# Fitting a minibinder to the strands and loops of a thioesterase domain

Exposed strands pose a mixed chemical problem. On this target, a thioesterase domain-containing protein, small hydrophobic side chains lay among flexible arginines and next to a loop of glycines and serine. A binder had to cover the nonpolar surface while replacing the hydrogen bonds that nearby polar groups would otherwise make with water.

Target sequence: MRPTPPGPERFPAWTEEKLRIADTDLNGHINNGAIGALFEAGRGELLTEIAGLPQARAVAIALARVEIDYLRELHYPGRVRIGTFVARIGGSSFALQQGLFAGEACHAAALSVMVALDRETRRATAVPPALRAALERLQPP

Starting binder, 65 residues: SKTPEERADDILEEFSKYMSDDIKKDEDLKERFKDVMVELIKDGFGESFTPSPSEIKNFLNALAN

Modelled complex:
Amino acid sequence: MRPTPPGPERFPAWTEEKLRIADTDLNGHINNGAIGALFEAGRGELLTEIAGLPQARAVAIALARVEIDYLRELHYPGRVRIGTFVARIGGSSFALQQGLFAGEACHAAALSVMVALDRETRRATAVPPALRAALERLQPP
Amino acid sequence: SKTPEERADDILEEFSKYMSDDIKKDEDLKERFKDVMVELIKDGFGESFTPSPSEIKNFLNALAN
Repeated sequence: MRPTPPGPERFPAWTEEKLRIADTDLNGHINNGAIGALFEAGRGELLTEIAGLPQARAVAIALARVEIDYLRELHYPGRVRIGTFVARIGGSSFALQQGLFAGEACHAAALSVMVALDRETRRATAVPPALRAALERLQPP
Repeated sequence: SKTPEERADDILEEFSKYMSDDIKKDEDLKERFKDVMVELIKDGFGESFTPSPSEIKNFLNALAN
């Protein structure tokens, strides 16, 4: 199922990034790999904040899947905002929904599935209670 | 209908062709991969879960390290 991209009001967390000419093709369009990296920056900022929680130190968070919808071409130069919210929380996993915005226009949307791994065994493990609570605060109302 | 374990086996089999020979011989890594897929399927992500070869490769690297 392919959801409609959420509006900017749905996102509690934001990351701002400056577009780089190195990420463009010859026509000045930001390439798909760079768009993926922008979404990664958004996930990284959010996860870094919650990785400081004591219970989160026992787990590693791995990206199991990312789906990206490319909705509008993105042009250098400029700045973008990456909105991120927690779409679902499972027993050992959670999903992040993201939108890449230039001004009010959504240029791309991403759905990422993350899994909690035990740092020692590298096997799937339960999302710790402190991490779960932090993720719940990042779900849309 | 298939169990989460059976579906995880199908995923592992489908993407085994993108695994290096060293990864194919690593039974512990493959078991950990299957374990994660089972949990994702139980968490409700399995019906739309169709990872690309690059996603599988990145994920296997994360499990190995």

Nothing was measured in a laboratory, so every structure and every effect on binding here is a prediction.

The starting binder approached through helix 3, helix 4 and the loop between them. Each step made one or more replacements in the current lead, meaning the best design up to that point.

## 1. F49L

The binder's loop residue F49 rested against target R65. Under F49L, predicted affinity held steady, and the starting design remained the current lead. Leucine only grazed the arginine, suggesting that the ring's fuller contact had contributed little.

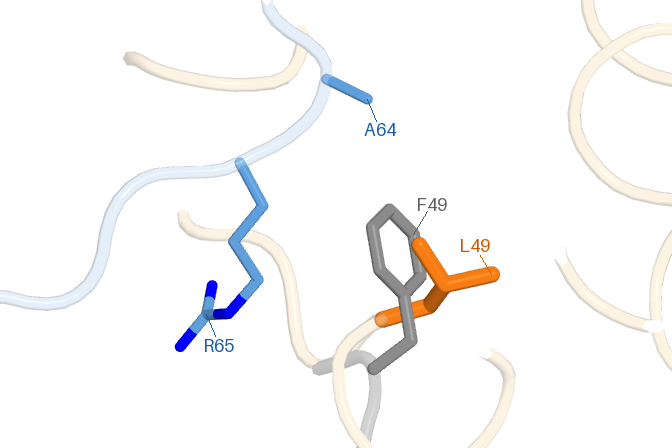
F49L beside target A64 and R65, with the old side chain gray, the new one orange and target residues blue. Dashes in these pictures mark polar contacts in a single prediction; the text goes by what most predictions agree on, which may be fewer bonds.

## 2. D43N/F59K

D43, on helix 3, hydrogen-bonded to the backbone of target G91, S92 and S93, while F59, on helix 4, covered target A62, A64 and V115. For the D43N/F59K variant, computed affinity declined, and the pair was dropped.

The variant could not be placed reliably on the target. Removing a charge suited to backbone amides and putting lysine on a nonpolar patch were both plausible causes.

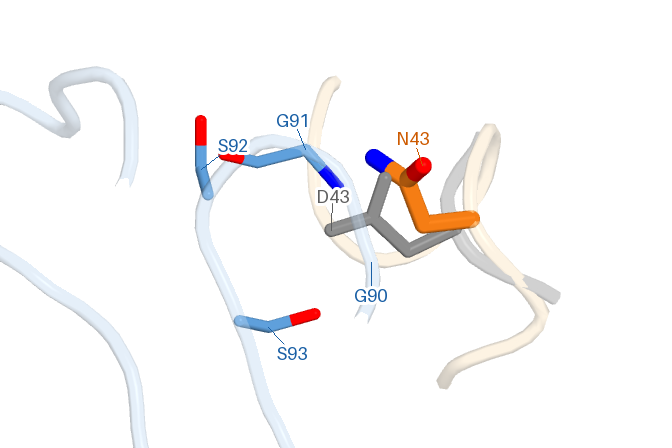
D43N laid onto the earlier design's pose, with target G90, G91, S92 and S93.

## 3. D35N/F59L

D35, on helix 3, brushed target R123, and F59 lay over the target's alanine and valine patch. The binder with D35N/F59L was expected to bind more avidly than the current lead, and took its place.

N35 settled against target R123 and hydrogen-bonded to the backbone of target A124. L59 only skimmed target A62, and binder F45 lost contact with target S93 and F94. The new bond may have outweighed the reduced packing, though neither replacement was tested alone.

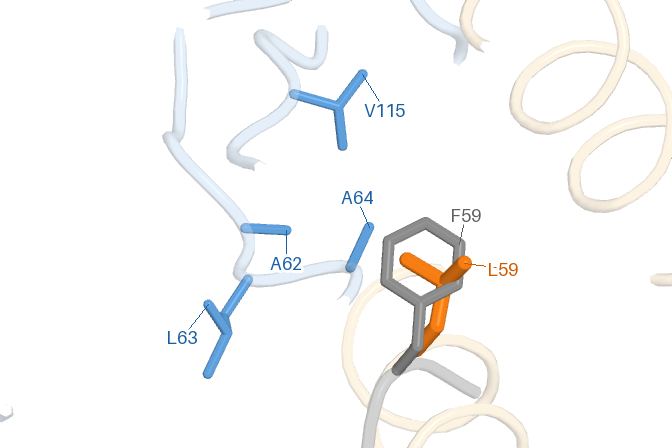
F59L beside target A62, L63, A64 and V115.

## 4. T3S/E27D

Neither T3, near the binder's amino terminus, nor E27, on helix 3, had a lasting contact with the target. In the predictions, T3S/E27D made an equivalent binder, so the current lead stayed. The smaller side chains also remained clear of the interface, which probably explained the indifference.

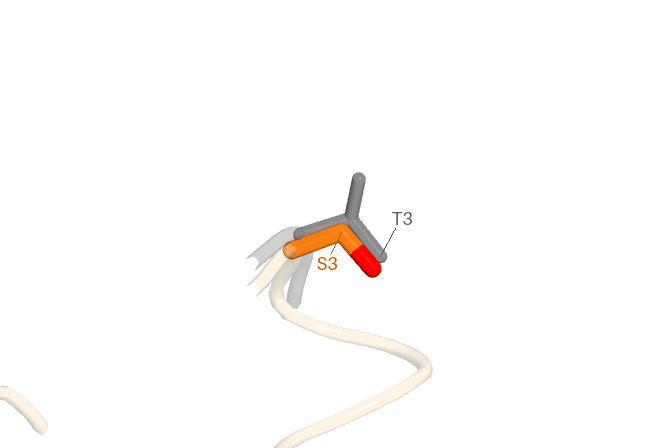
T3S, with no target residue near enough to be drawn.

## 5. E31K/P51I/S52E/L63H

E31, on helix 3, lightly met target R123. In the loop, P51 and S52 brushed target R65, with P51 also reaching target A64, while binder L63, on helix 4, leaned on target L117. The E31K/P51I/S52E/L63H variant was modelled as a far weaker binder and was discarded.

No dependable binding arrangement emerged. Lysine may have repelled target R123, or histidine may have been too polar for the leucine contact, but the effects could not be separated.

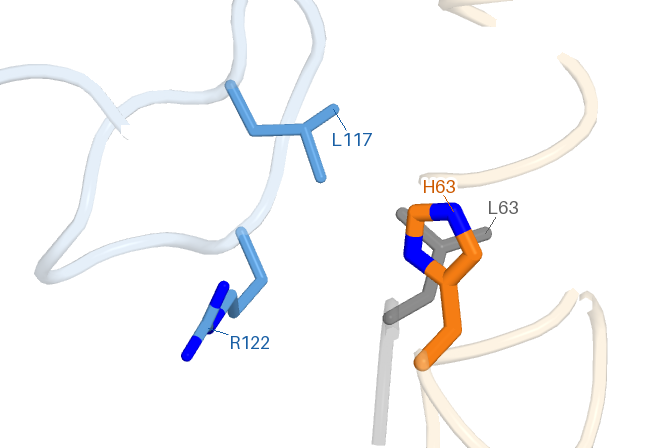
L63H laid onto the earlier design's pose, with target L117 and R122.

## 6. V36Y/G44D

V36, on helix 3, sat against target V115, and the backbone of loop residue G44 hydrogen-bonded to target R88. Under V36Y/G44D, predicted affinity went down, and the current lead was kept.

The variant's position on the target was uncertain. Tyrosine may have crowded a space suited to valine, or the loop may have needed the backbone angles that glycine adopts easily.

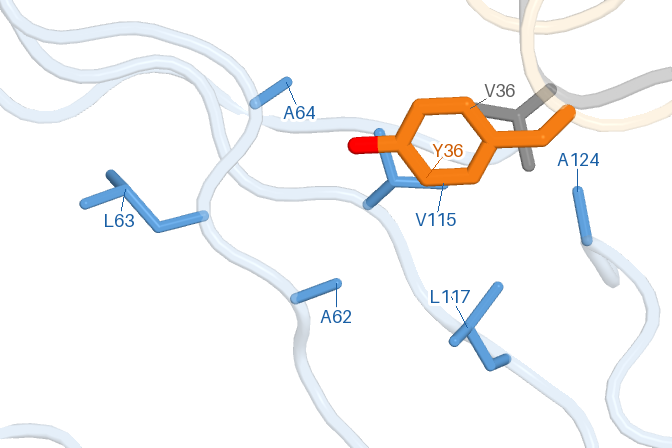
V36Y among target A62, L63, A64, V115, L117 and A124.

## 7. D28K/E39N/S48N/E55Q

D28, on helix 3, and S48, in the loop, had no regular partners, while E39, on helix 3, touched target A124. E55, on helix 4, formed a salt bridge with target R65 and a hydrogen bond to the backbone of target V66. For the D28K/E39N/S48N/E55Q variant, computed affinity improved, and all four replacements were carried forward.

Q55 kept the backbone bond without the salt bridge, N39 still met target A124, N48 grazed target R65, and K28 stayed free. Elsewhere, binder E31 paired with target R123, R32 bonded to the backbone of target T121, and D43 bonded to the side chain of target S92. Binder R32 left target R123, however, and binder A62 lost its backbone bond to target R122. The benefit may have come from this broader rearrangement.

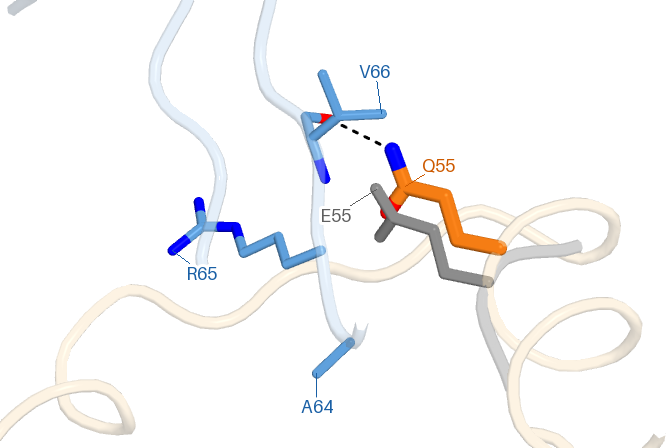
E55Q beside target A64, R65 and V66.

## 8. P51E

Loop residue P51 had no persistent target contact at this stage. The binder with P51E was expected to bind about as avidly as the current lead and was not adopted. Glutamate did form a salt bridge with target R65, but an exposed ion pair competes with water and may have yielded little.

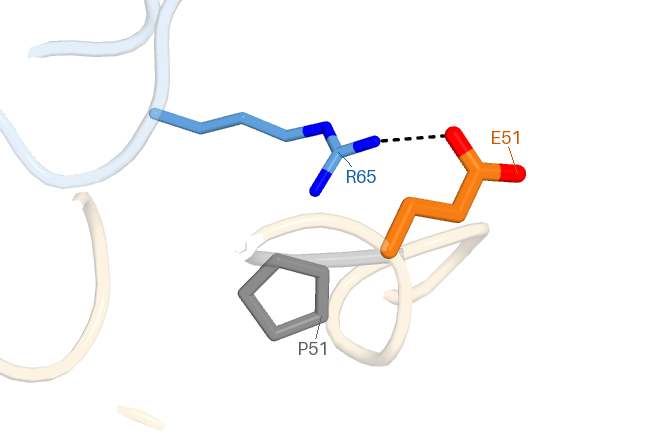
P51E beside target R65.

## 9. F49L/N65Q

F49 still lay against target R65, and the binder's last residue, N65, brushed target R122. Relative to the current lead, F49L/N65Q made a better predicted binder, and both replacements were kept.

L49 and Q65 touched those same arginines only lightly, while binder A62 regained its backbone bond to target R122. Because F49L alone had been neutral in step 1, the gain plausibly involved Q65 or the replacements acquired since then.

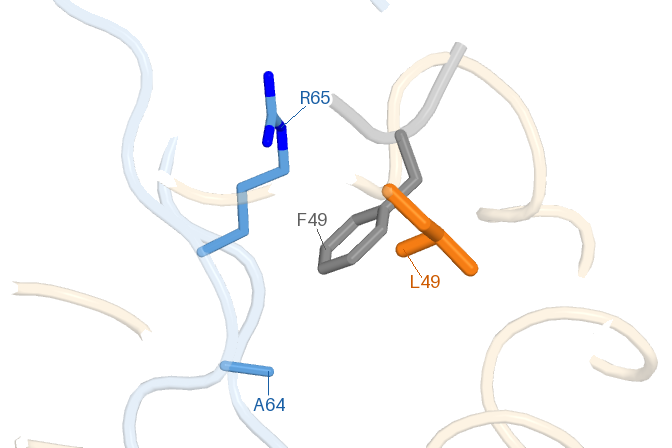
F49L beside target A64 and R65.

## 10. R32M/F45V

R32, on helix 3, bonded to the backbone of target T121 and lay along target R122. Loop residue F45 nestled among target R88, S93, F94, A95 and V113. The R32M/F45V variant, modelled with the target, was seemingly a far weaker binder and was set aside.

M32 kept the contact with target R122 but lost the hydrogen bond. V45 touched all the ring's former neighbours plus target I89, and binder L40 reached target V115. The lost bond may have mattered, or valine may have touched the site without filling it.

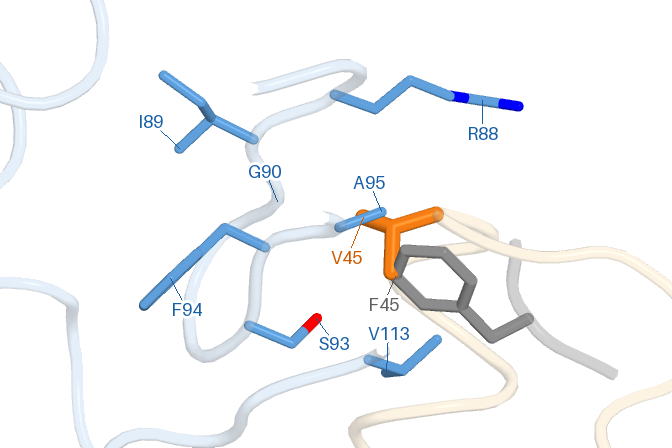
F45V, with the old binder laid onto the new pose, among target R88, I89, S93, F94, A95 and V113.

## 11. D43M/F45Y

D43 hydrogen-bonded along target G91 to S93, and F45 occupied the neighbouring patch around target A95 and V113. Under D43M/F45Y, predicted affinity fell steeply, leaving the current lead unchanged.

The modelled complex was too uncertain to interpret. Methionine could not have reproduced aspartate's hydrogen bonds, and tyrosine's hydroxyl may have been difficult to bury.

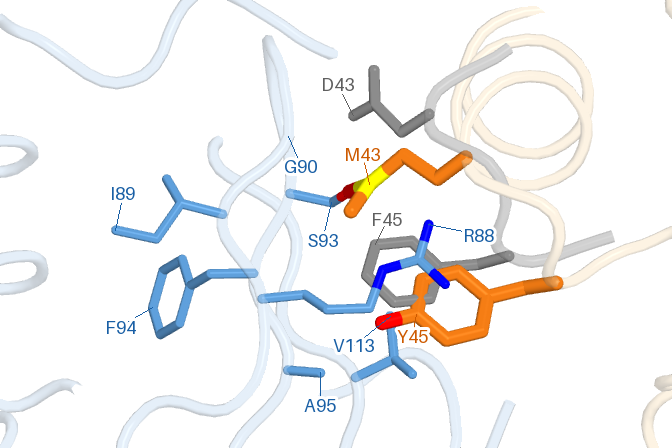
D43M/F45Y near target R88, G90, S93, F94, A95 and V113.

## 12. N48G/Q55M

N48 bonded through its backbone to target R65. Q55 lay against target R65 and V66, hydrogen-bonding to the latter's backbone. For the N48G/Q55M variant, computed affinity held steady, and neither replacement was retained.

G48 preserved the backbone bond, which required no side chain. M55 shifted to target A64, where nonpolar contact perhaps compensated for the lost hydrogen bond.

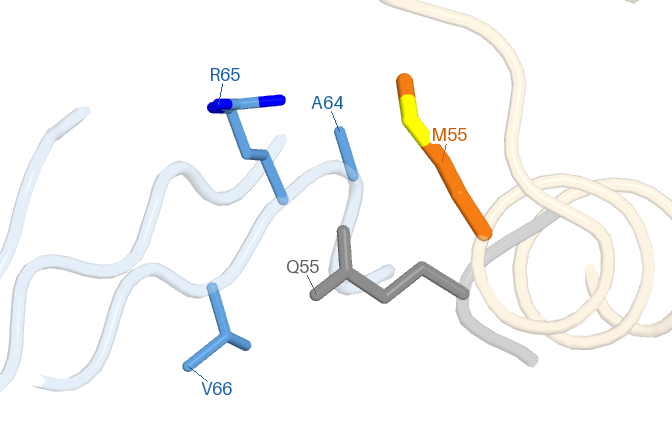
Q55M beside target A64, R65 and V66.

## 13. T50P

Loop residue T50 made a backbone hydrogen bond to target R65. The binder with T50P was expected to bind more avidly, and it became the current lead.

P50 preserved that bond, and binder N48 gained one to target E67. Proline restricts the backbone while leaving its carbonyl available, so it may have held the loop in a shape suited to the target. Here the gain could be assigned to a single replacement.

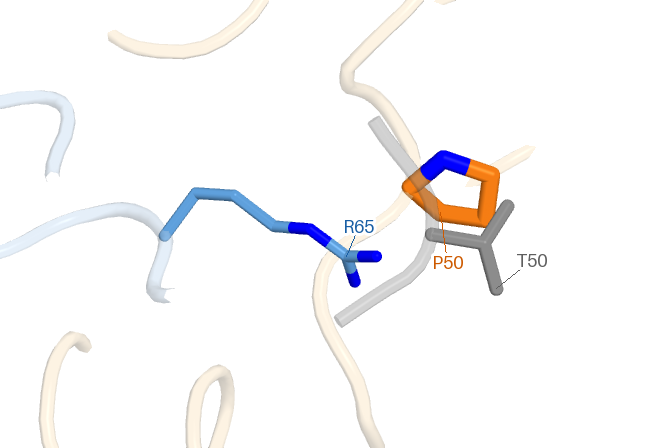
T50P beside target R65.

## 14. N39F/P50E

N39 rested on target A124, and P50 held the backbone bond to target R65. Relative to the current lead, N39F/P50E made a poorer predicted binder and was dropped.

F39 touched target S92 as well as A124, and E50 added a salt bridge with target R65. However, binder D43 lost its bond to the side chain of target S92, and N48 lost one to the backbone of target M1. The ring may have disturbed the aspartate's network, or removing proline may have loosened the loop.

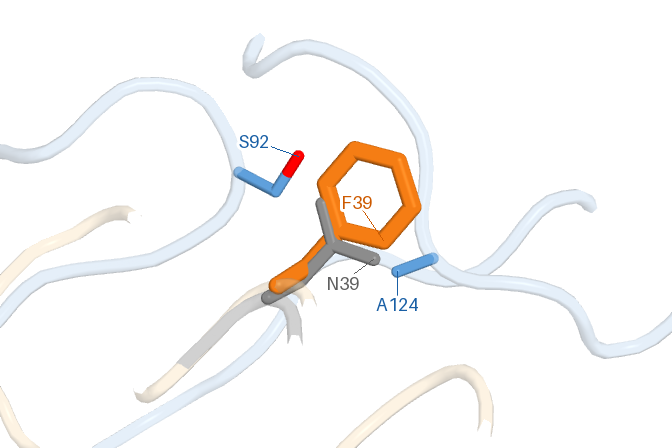
N39F beside target S92 and A124.

## 15. E31D

E31 formed a salt bridge with target R123. The E31D variant, modelled with the target, was seemingly no different as a binder, so glutamate stayed. D31 kept the bridge, although binder Q65 slipped off target R122. The flexible arginine could apparently accommodate either length of acid.

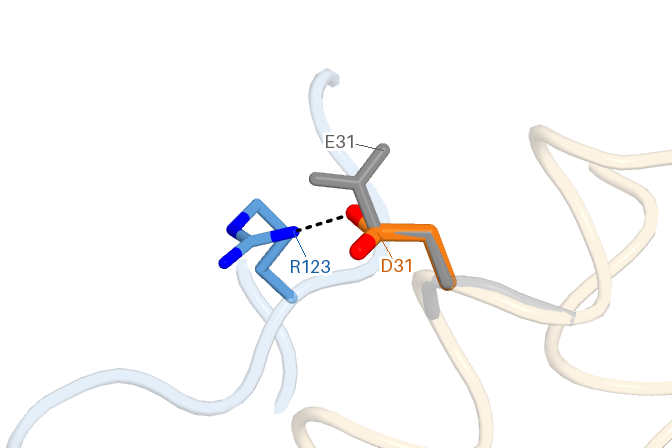
E31D beside target R123.

## 16. N35D/G44W

N35 lay against target R123 and bonded to the backbone of target A124, while G44 made its backbone bond to target R88. Under N35D/G44W, predicted affinity dropped sharply, and the current lead stood.

D35 kept its contacts and added a salt bridge with target R123, and binder E47 paired with target R88. W44 spread over target R88, F94, A95 and V113 and bonded to target S93, while binder F45 lost target R88, S93 and A95. Tryptophan thus appeared to displace a better-fitting neighbour, although the return to D35 may also have contributed.

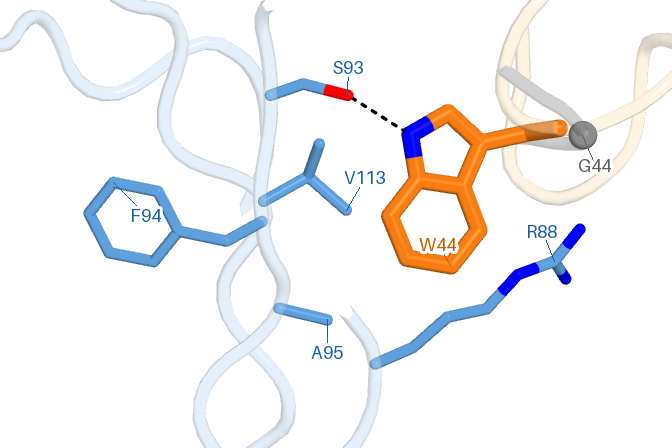
G44W among target R88, S93, F94, A95 and V113.

## 17. V36L/F45I/E47Q/L63M

V36 met target V115, F45 covered target R88, S93, A95 and V113, loop residue E47 grazed target M1, and binder L63 rested on target L117. For the V36L/F45I/E47Q/L63M variant, computed affinity declined greatly, and none of the replacements was kept.

L36 still met target V115, and I45 additionally reached target I89 and F94. Q47 had no stable partner, M63 only skimmed target L117 and R122, and binder N48 lost its bonds to target M1 and E67. Preserving hydrophobic character was apparently insufficient when the shapes changed.

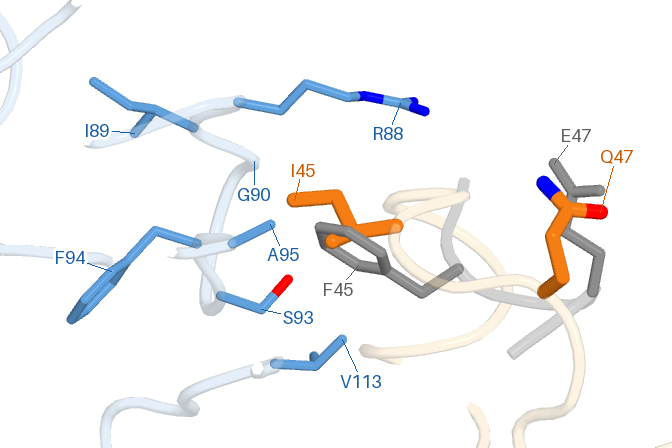
F45I/E47Q with target R88, I89, S93, F94, A95 and V113.

## 18. L59V/L63Q

On helix 4, binder L59 touched target A64, and binder L63 touched target L117. The binder with L59V/L63Q was expected to bind far less avidly than the current lead and was discarded.

V59 still reached target A64, but Q63 left target L117 and merely brushed target A60. Binder R32, N48 and Q65 also lost interactions with target T121, M1 and R122, respectively. Losing the leucine contact may have unsettled the helix, though valine's low helix propensity could have added to the cost.

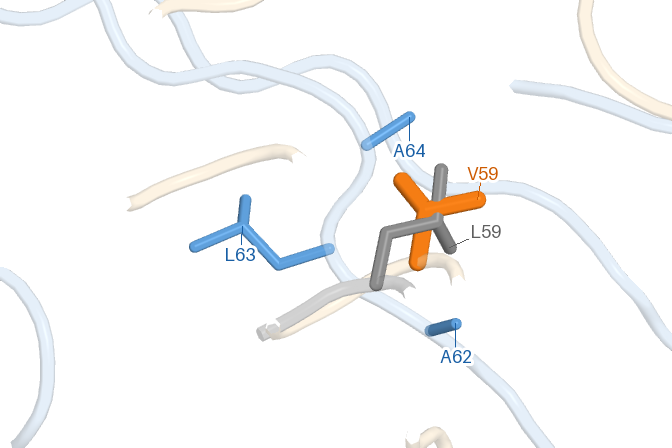
L59V beside target A62, L63 and A64.

## The final design

The best design overall came from step 13 and carried D28K/D35N/E39N/S48N/F49L/T50P/E55Q/F59L/N65Q. It was predicted to bind far better than the starting design, with a confidently modelled interface.

Final sequence: SKTPEERADDILEEFSKYMSDDIKKDEKLKERFKNVMVNLIKDGFGENLPPSPSQIKNLLNALAQ

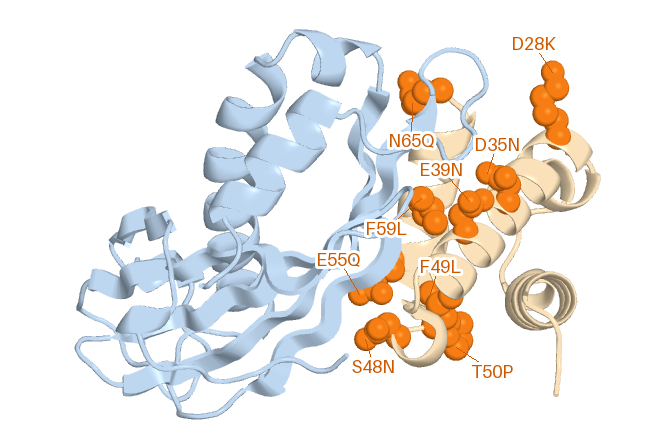
The whole final complex, with the target pale blue, the binder pale orange and side chains that differ from the start as orange spheres.

## What this target wanted from a binder

The predictions favored a core of binder D43 bonding to target G91 through S93, glycine at 44, and the F45 ring over target A95 and V113. They also favored compact V36 against target V115 and binder L63 against target L117. Every variant that altered these positions fared worse, although each carried more than one replacement.

Around that core, the favored design had neutral amides at 35, 39, 48 and 55, leucine at 59, and R32 reaching the target backbone. Proline at 50 was the only replacement predicted to help on its own. Position 31 accepted either acid, and position 49 either phenylalanine or leucine.

The predictions argued against bulk at 44, branched substitutes for the ring at 45, and polar side chains at 59 or 63. Extra salt bridges to the target's arginines brought no reliable gain, and close nonpolar fit with hydrogen bonds to the target's backbone appeared to matter more.